# Minibinder variants against a pectinesterase inhibitor domain-containing protein

The target is a pectinesterase inhibitor domain-containing protein from Amygdaloideae.

Target sequence: MDANLIAQTCNQTPYPDLCVSTLQSDPRSAKADVKGLGIIMVDAVRAKAREANLQVEELIDREPGNTPATNCRLNYSDIFHLHIPDAVEAFPKDDYKSVELAMTNVVTNADSCERGFSGGSPFKDESQALHDVAYVAAAIAKVLRS

Starting minibinder sequence: MSKEILAQIKALFPDRDPSSLADDDDGPISESDEELLQAVLDGAAPDNEEGKRRVFENAVDALRKLEKSQ

Predicted complex (target, then binder):
Amino acid sequence: MDANLIAQTCNQTPYPDLCVSTLQSDPRSAKADVKGLGIIMVDAVRAKAREANLQVEELIDREPGNTPATNCRLNYSDIFHLHIPDAVEAFPKDDYKSVELAMTNVVTNADSCERGFSGGSPFKDESQALHDVAYVAAAIAKVLRS
Amino acid sequence: MSKEILAQIKALFPDRDPSSLADDDDGPISESDEELLQAVLDGAAPDNEEGKRRVFENAVDALRKLEKSQ
Repeated sequence: MDANLIAQTCNQTPYPDLCVSTLQSDPRSAKADVKGLGIIMVDAVRAKAREANLQVEELIDREPGNTPATNCRLNYSDIFHLHIPDAVEAFPKDDYKSVELAMTNVVTNADSCERGFSGGSPFKDESQALHDVAYVAAAIAKVLRS
Repeated sequence: MSKEILAQIKALFPDRDPSSLADDDDGPISESDEELLQAVLDGAAPDNEEGKRRVFENAVDALRKLEKSQ
């Protein structure tokens, strides 16, 4: 595992400790260059989005008329069907501006979902976790395009 | 190869059920996906529960992509 490259990359993100722990938990990080670290982080964004979306769907099942939860469903649909695919498809093209934009849009989607709930959603910790890893992914993409 | 990878996922993550994970990812298999599956075949798994969960989910997703590409 190349702890020096991970630390150098993560120190350029807004959440260095989260960045390090996320990358070190993935066995691909041992051989990854910065592009590979970015790919691993987008996979972490997908995993966090999956966790939060399970909570959104559970809430809708309990409260079918919950308009803020229905808005969250729409935001998570964009994450899964637009923004994550945009990032994944951009990496082999070395199009890091598109990766950065896609991950920034995920941050916006998480915030939009939470904004619909007065005082925060029942899954606000999951939304924050998604926000933070997506912000890290966007920061790594910004490093790559420099 | 798919049977070997599934057996190894079950061996590395005995508390988790691959069939219970929702199949939300229809994308094509990538080189990074293949690297993860090879790391799983080599027995690489994290020590902590959050890392185990992420690697498990990503490996199941990658295996599903591999099976669809064949």

All structures and effects on binding described here are computational predictions, not measurements.

## Trial 1: Leu21→Ile

The modeled complex suggests that Leu21→Ile loosens binding relative to the starting design, which remains the incumbent, or best design so far. Leu21 lies in a binder loop and rests against target Arg50. Isoleucine is similarly hydrophobic but branches closer to the backbone, which may suit this version of the loop less well. The variant cannot be placed reliably on the target, so its contacts offer no explanation.

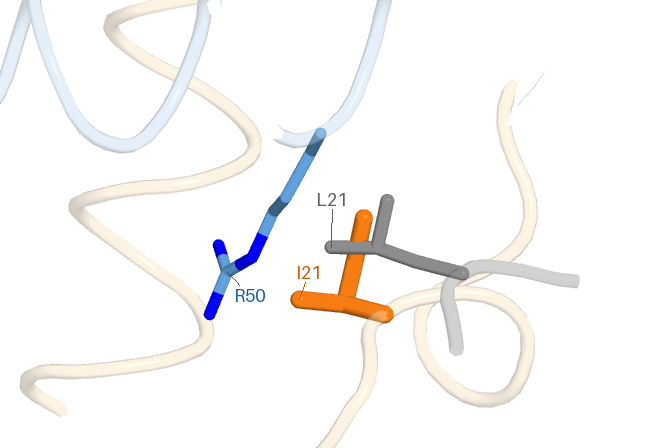
Leu21→Ile is shown beside target Arg50, with the old side chain in gray, the new one in orange and target residues in blue. In every panel, a dashed line is a polar contact in that particular model; some don't hold up in repeat predictions, and the text doesn't count them.

## Trial 2: Leu21→Asp/Leu36→Tyr

The predicted effect of Leu21→Asp/Leu36→Tyr is much weaker binding, and neither mutation is kept. In the incumbent, Leu21 meets target Arg50, while Leu36, in helix 2, lies against target Pro27 and Arg28. The variant has no dependable binding orientation. Replacing one leucine with a charge and the other with a bulky ring may spoil nonpolar packing, but the two effects cannot be separated.

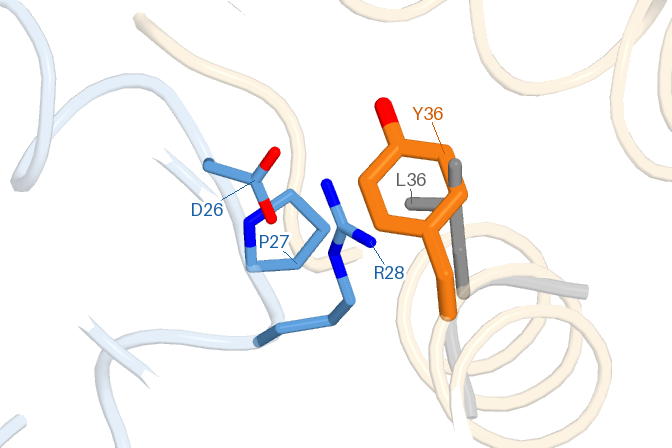
Leu36→Tyr is overlaid on the incumbent's pose near target Asp26, Pro27 and Arg28.

## Trial 3: Leu36→Asn/Ala44→Met

In the prediction, the Leu36→Asn/Ala44→Met variant seems to bind far less strongly than the incumbent, and it is dropped. Binder Leu36 and loop residue Ala44 both cover target Pro27 beforehand; afterward, the binder's placement is uncertain. Polar asparagine could be a poor partner for the proline ring, or methionine could crowd it. Loss of Leu36 is shared with trial 2, although neither trial isolates it.

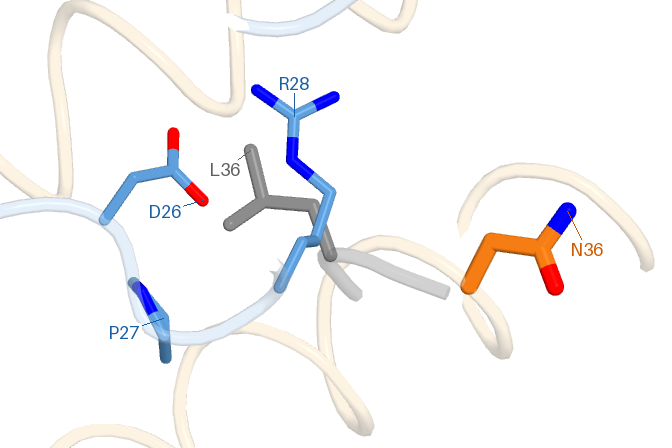
Leu36→Asn is superimposed on the incumbent's pose beside target Asp26, Pro27 and Arg28.

## Trial 4: Ala22→Pro

Ala22→Pro is predicted to yield a much tighter binder, which becomes the incumbent. Alanine at this binder loop position has no persistent target contact, and proline only grazes target Arg50. So slight a contact hardly explains the gain. Because proline restricts the backbone, it may hold the loop in a shape suited to binding.

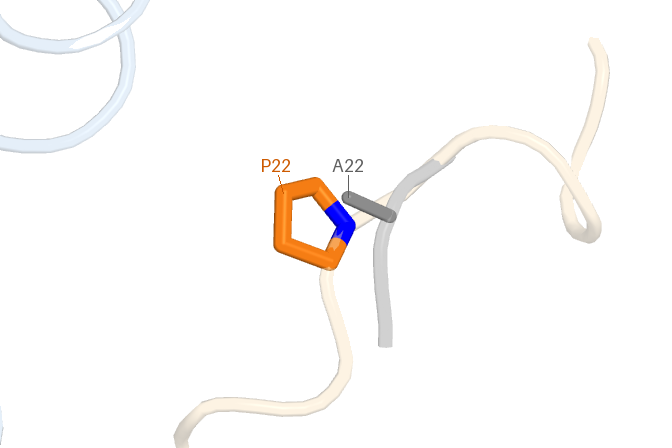
Ala22→Pro is shown with no target residue near enough to draw.

## Trial 5: Leu21→Ile/Asp26→Gln

Benchmarked against the incumbent, the Leu21→Ile/Asp26→Gln variant ranks higher for predicted binding, and both mutations are carried forward. Binder Ile21 touches target Arg50 more lightly than leucine does. In the same loop, Gln26 settles against target Arg46, whereas the aspartate it replaces has no stable partner. Binder Asp25 loses its packing and salt bridge with target Arg46, and binder Asp33 is no longer close to the like charge of target Asp43.

The new packing and reduced repulsion may outweigh the lost salt bridge. Leu21→Ile alone is unfavorable in trial 1, but it now has proline as a neighbor, so the gain cannot be assigned to Gln26 alone.

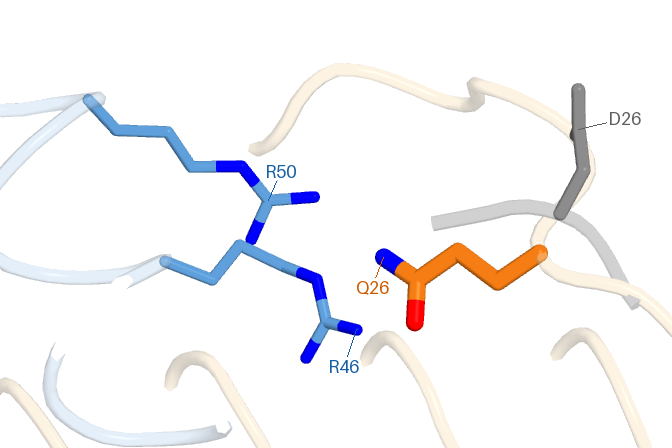
Asp26→Gln is shown with target Arg46 and Arg50.

## Trial 6: Pro46→Leu

Once Pro46→Leu is introduced, the design is expected to become a much weaker binder, so proline stays. Binder Pro46 sits in a loop against target Ser25, which leucine scarcely reaches. Binder Arg53 also ceases to be near target Lys48, but relieving that like-charge pairing does not compensate. Proline plausibly supplies both a compact contact and the loop geometry that presents it.

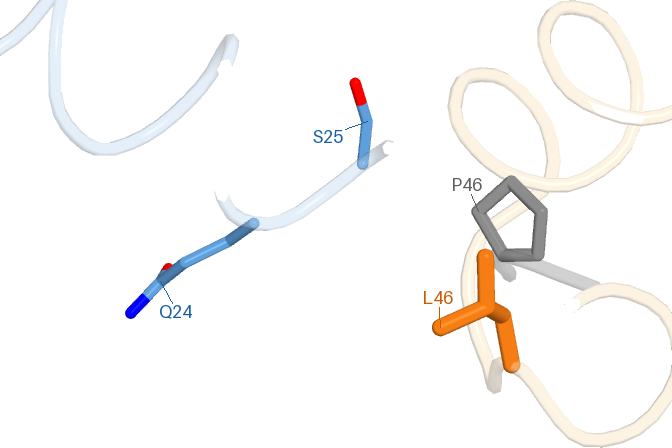
Pro46→Leu is shown beside target Gln24 and Ser25.

## Trial 7: Glu57→Gln

The modeled complex suggests that Glu57→Gln loosens binding, and the incumbent stands. Glu57, in binder helix 3, forms a salt bridge with target Arg50. Glutamine instead hydrogen-bonds to that arginine and contacts target Ala47, while binder Gln26 gains a hydrogen bond to target Arg46. Since glutamate and glutamine are nearly the same size, the loss probably reflects the missing negative charge.

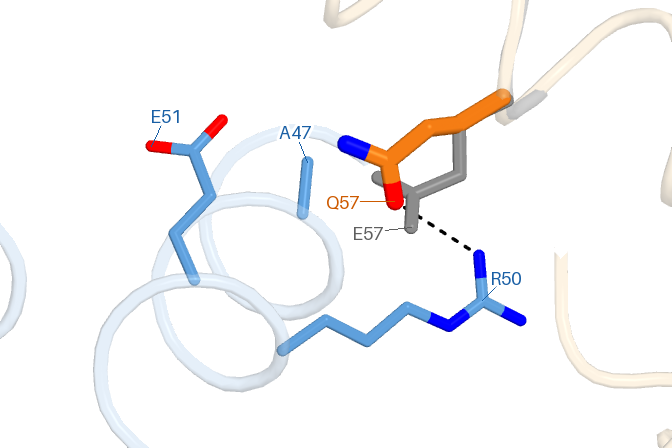
Glu57→Gln is shown with target Ala47, Arg50 and Glu51.

## Trial 8: Ser30→Thr

The computed effect of Ser30→Thr is that binding gets neither stronger nor weaker, and the mutation is not adopted. Neither residue makes lasting contact with the target from this binder loop position. The extra methyl group appears to be tolerated without contributing to the interface.

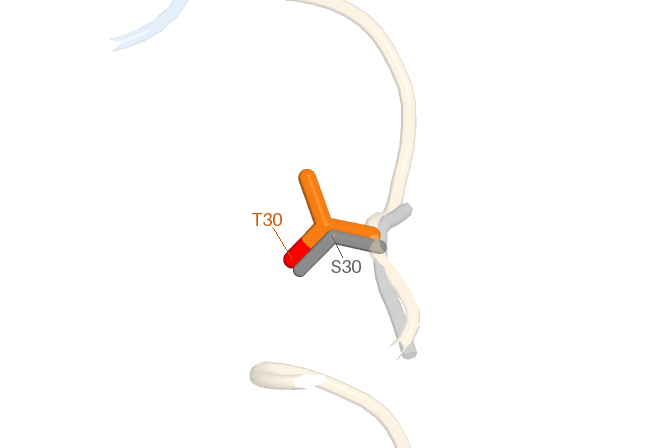
Ser30→Thr is shown with no target residue close enough to include.

## Trial 9: Ser19→Asp

The Ser19→Asp variant seems, as modeled, to bind about as strongly as the incumbent, which is retained. This binder loop position has no consistent target partner with either side chain. Binder Asp33 again approaches the like charge of target Asp43, with no evident net cost.

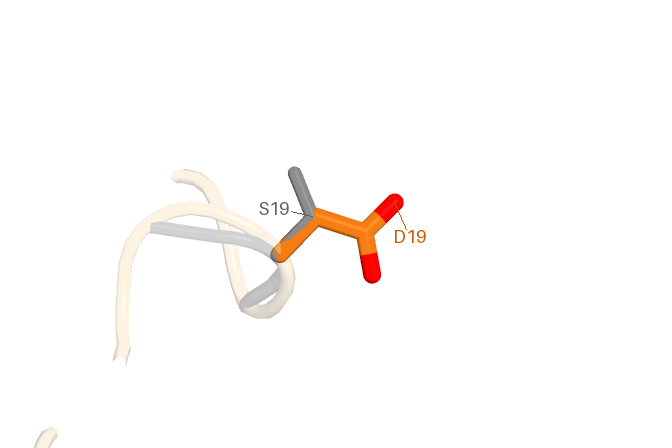
Ser19→Asp is shown without target residues, as none is close enough.

## Trial 10: Pro22→Ile

Pro22→Ile, applied to the incumbent, is predicted to yield a looser binder and is set aside. In the incumbent's loop, Pro22 now lies against target Arg50, whereas isoleucine only brushes it. With both alanine and isoleucine ranking below proline, the constrained ring probably matters more than hydrophobic bulk.

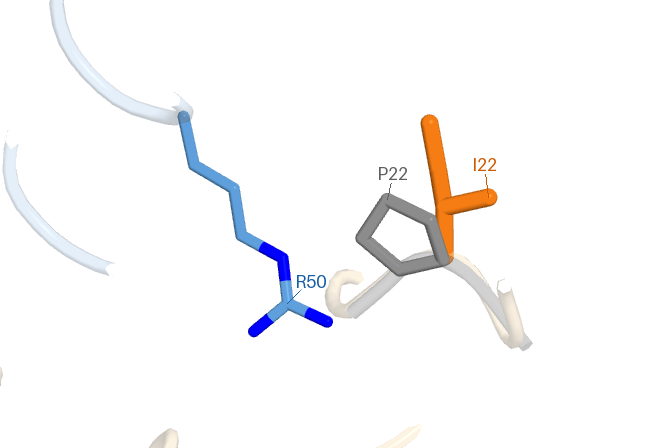
Pro22→Ile is shown next to target Arg50.

## Trial 11: Ser32→Phe

Compared with the incumbent, the Ser32→Phe variant ranks far lower for computed binding and is discarded. Ser32, in binder helix 2, hydrogen-bonds to target Arg28. Phenylalanine lacks the hydroxyl and adds a large ring, so it could both remove that bond and obstruct the interface. This remains an inference, because the variant gives no trustworthy arrangement of the complex.

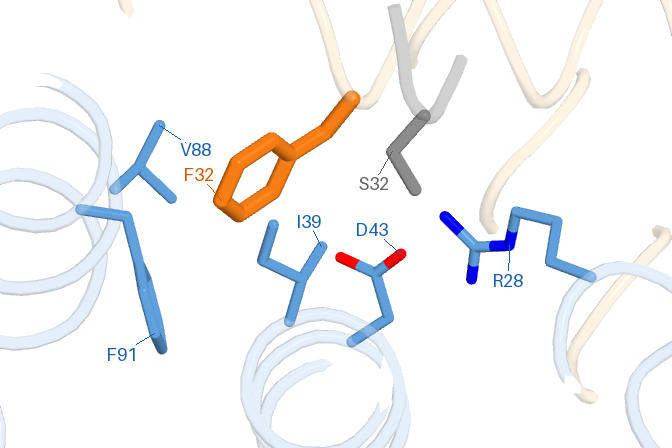
Ser32→Phe is shown with target Arg28, Ile39, Asp43, Val88 and Phe91.

## Trial 12: Arg54→Gln

Once Arg54→Gln is introduced, predicted binding is neither tighter nor weaker, and the incumbent is unchanged. From binder helix 3, Arg54 lies across target Thr22, Ala44 and Ala47 and hydrogen-bonds to target Ser25. Glutamine keeps only the contact with target Ala44. Arginine's additional contacts thus appear to bring little net benefit, perhaps because confining a long, charged side chain has its own cost.

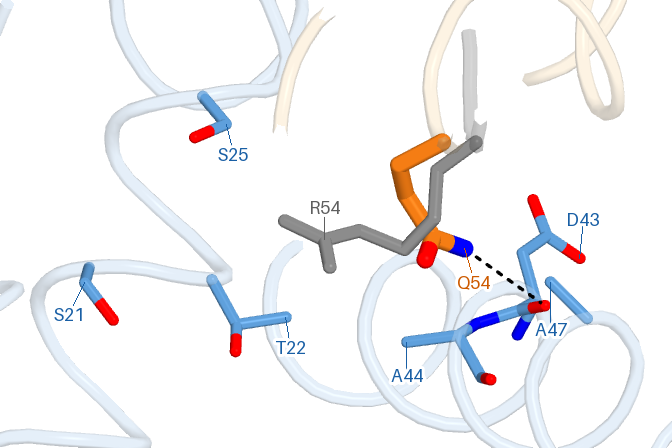
Arg54→Gln is shown with target Ser21, Thr22, Ser25, Asp43, Ala44 and Ala47.

## Trial 13: Asn48→Gln/Glu57→Asp

The modeled complex suggests that Asn48→Gln/Glu57→Asp greatly loosens binding, and neither mutation is retained. Binder loop residue 48 loses a marginal contact with target Ser25. At binder position 57, the shorter aspartate only skims target Arg50, and the salt bridge disappears. Binder Asp61 gains a salt bridge with target Arg46, and binder Glu50 is no longer near target Glu51, but these changes do not rescue the variant. Alongside trial 7, this suggests that position 57 needs reach as well as charge, although Asn48→Gln may share the cost.

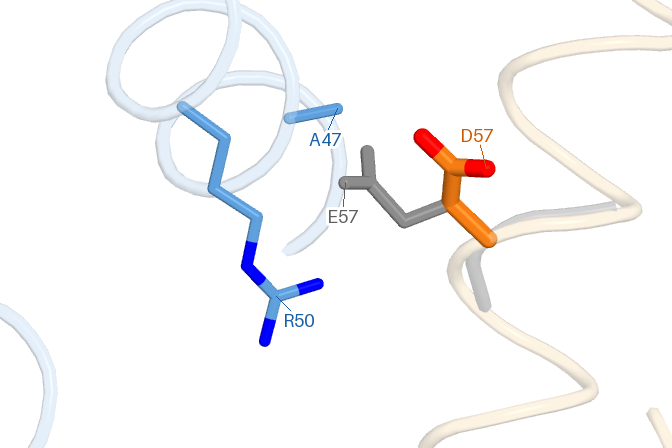
Glu57→Asp is shown with target Ala47 and Arg50.

## Trial 14: Glu35→Lys/Arg54→Trp

The predicted effect of Glu35→Lys/Arg54→Trp is much weaker binding, so the incumbent remains. Glu35, in binder helix 2, rests on target Arg28, where lysine would bring two positive charges together. Tryptophan may also be too bulky for the surface around target Thr22, Ala44 and Ala47 that binder Arg54 occupies. The variant's position on the target is unresolved, and either mutation or both could be responsible.

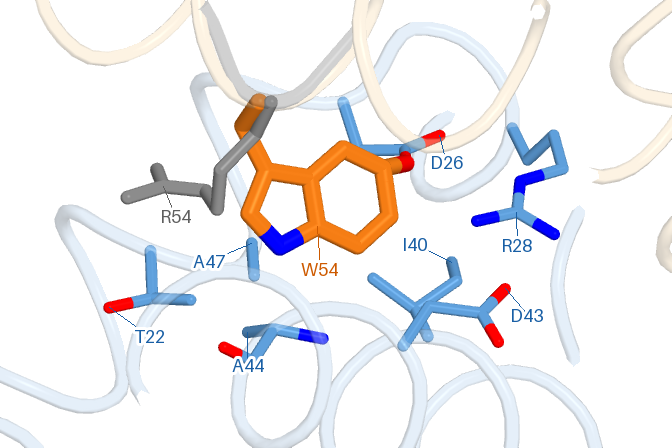
Arg54→Trp is shown with target residues including Thr22, Asp43, Ala44 and Ala47.

## Trial 15: Arg54→Leu

The Arg54→Leu variant appears in the prediction to bind more strongly than the incumbent, and replaces it. Leucine gives up arginine's packing and hydrogen bond, making only glancing contact with target Thr22, Ser25 and Ala47. Binder Asp33 also comes close to target Asp43 again. These contacts do not explain the gain. Removing the charge seems insufficient, given the neutral result with glutamine, but a medium-sized nonpolar residue may be easier to shield from water here than either polar one.

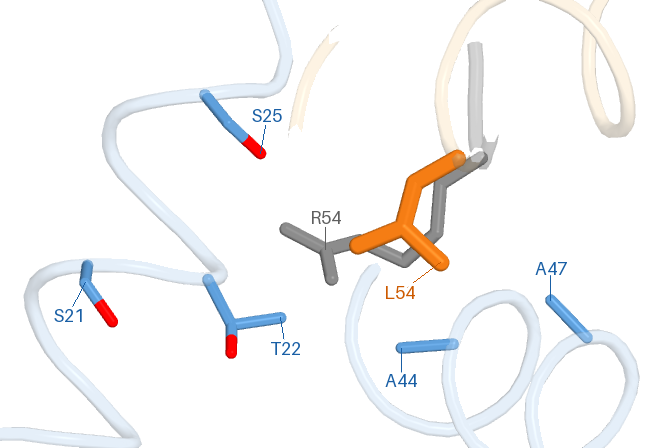
Arg54→Leu is shown with target Ser21, Thr22, Ser25, Ala44 and Ala47.

## Trial 16: Ala44→Glu

Ala44→Glu is predicted to yield a binder equivalent to the incumbent and is not kept. Both side chains contact target Pro27 from this binder loop position. Glutamate may preserve the contact through its nonpolar stem while leaving its charge exposed to solvent.

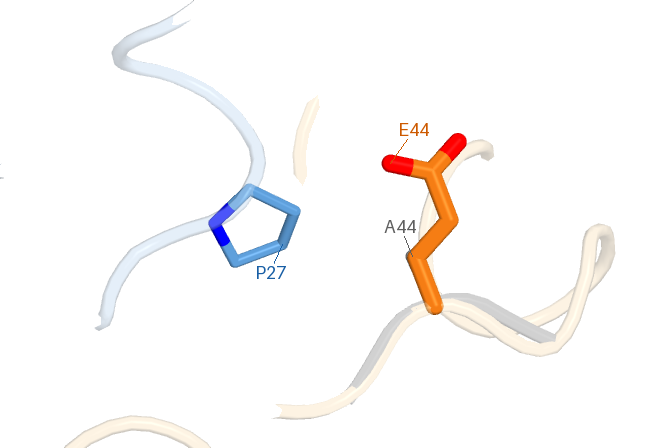
Ala44→Glu is shown beside target Pro27.

## Best design and target preferences

The best design overall is the trial 15 variant, which carries Leu21→Ile/Ala22→Pro/Asp26→Gln/Arg54→Leu. Its predicted binding is far better than that of the start, and its interface is modeled with confidence.

Final sequence: MSKEILAQIKALFPDRDPSSIPDDDQGPISESDEELLQAVLDGAAPDNEEGKRLVFENAVDALRKLEKSQ

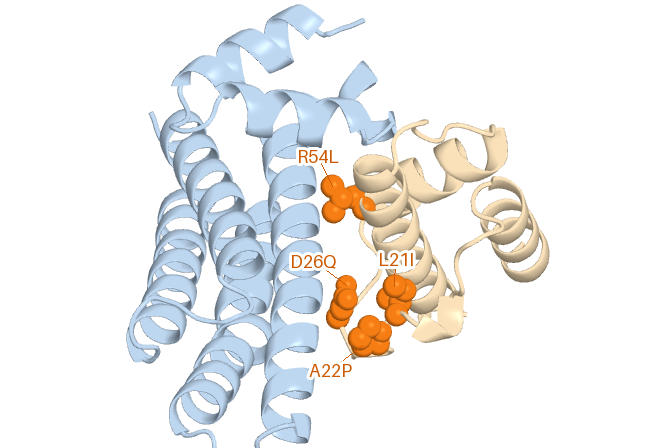
The whole final complex is shown with the target in pale blue, the binder in pale orange and the side chains that differ from the start as orange spheres.

The predictions favor acidic side chains around target Arg50, which forms salt bridges with binder Asp24, Glu57 and Asp61. Of these, only position 57 is varied, and it appears to need glutamate's charge and probably its length. Nearby, binder position 22 prefers proline to alanine or isoleucine. Binder Gln26 lies against target Arg46 and is favored together with Ile21.

Around target Ser25, Pro27 and Arg28, the modeled interface relies on compact, largely nonpolar packing. Binder Leu36, Ala39, Ala44 and Val55 surround target Pro27, and binder Pro46 meets target Ser25. Target Arg28 contacts binder Glu35 and Leu36 and hydrogen-bonds to the small, polar binder Ser32. Between the two patches, binder Asn58 rests on target Asp43, and binder position 54 favors leucine over arginine or glutamine despite its light contact.

The predictions argue against replacing the loop prolines at binder positions 22 and 46 with branched hydrophobic residues, neutralizing Glu57 or placing a large aromatic ring at position 32. Asparagine or tyrosine at binder position 36, aspartate at 21 or 57, lysine at 35, methionine at 44, glutamine at 48 and tryptophan at 54 also warrant caution, though that evidence comes only from paired mutations. Ser19→Asp, Ser30→Thr and Ala44→Glu are tolerated but offer no predicted gain.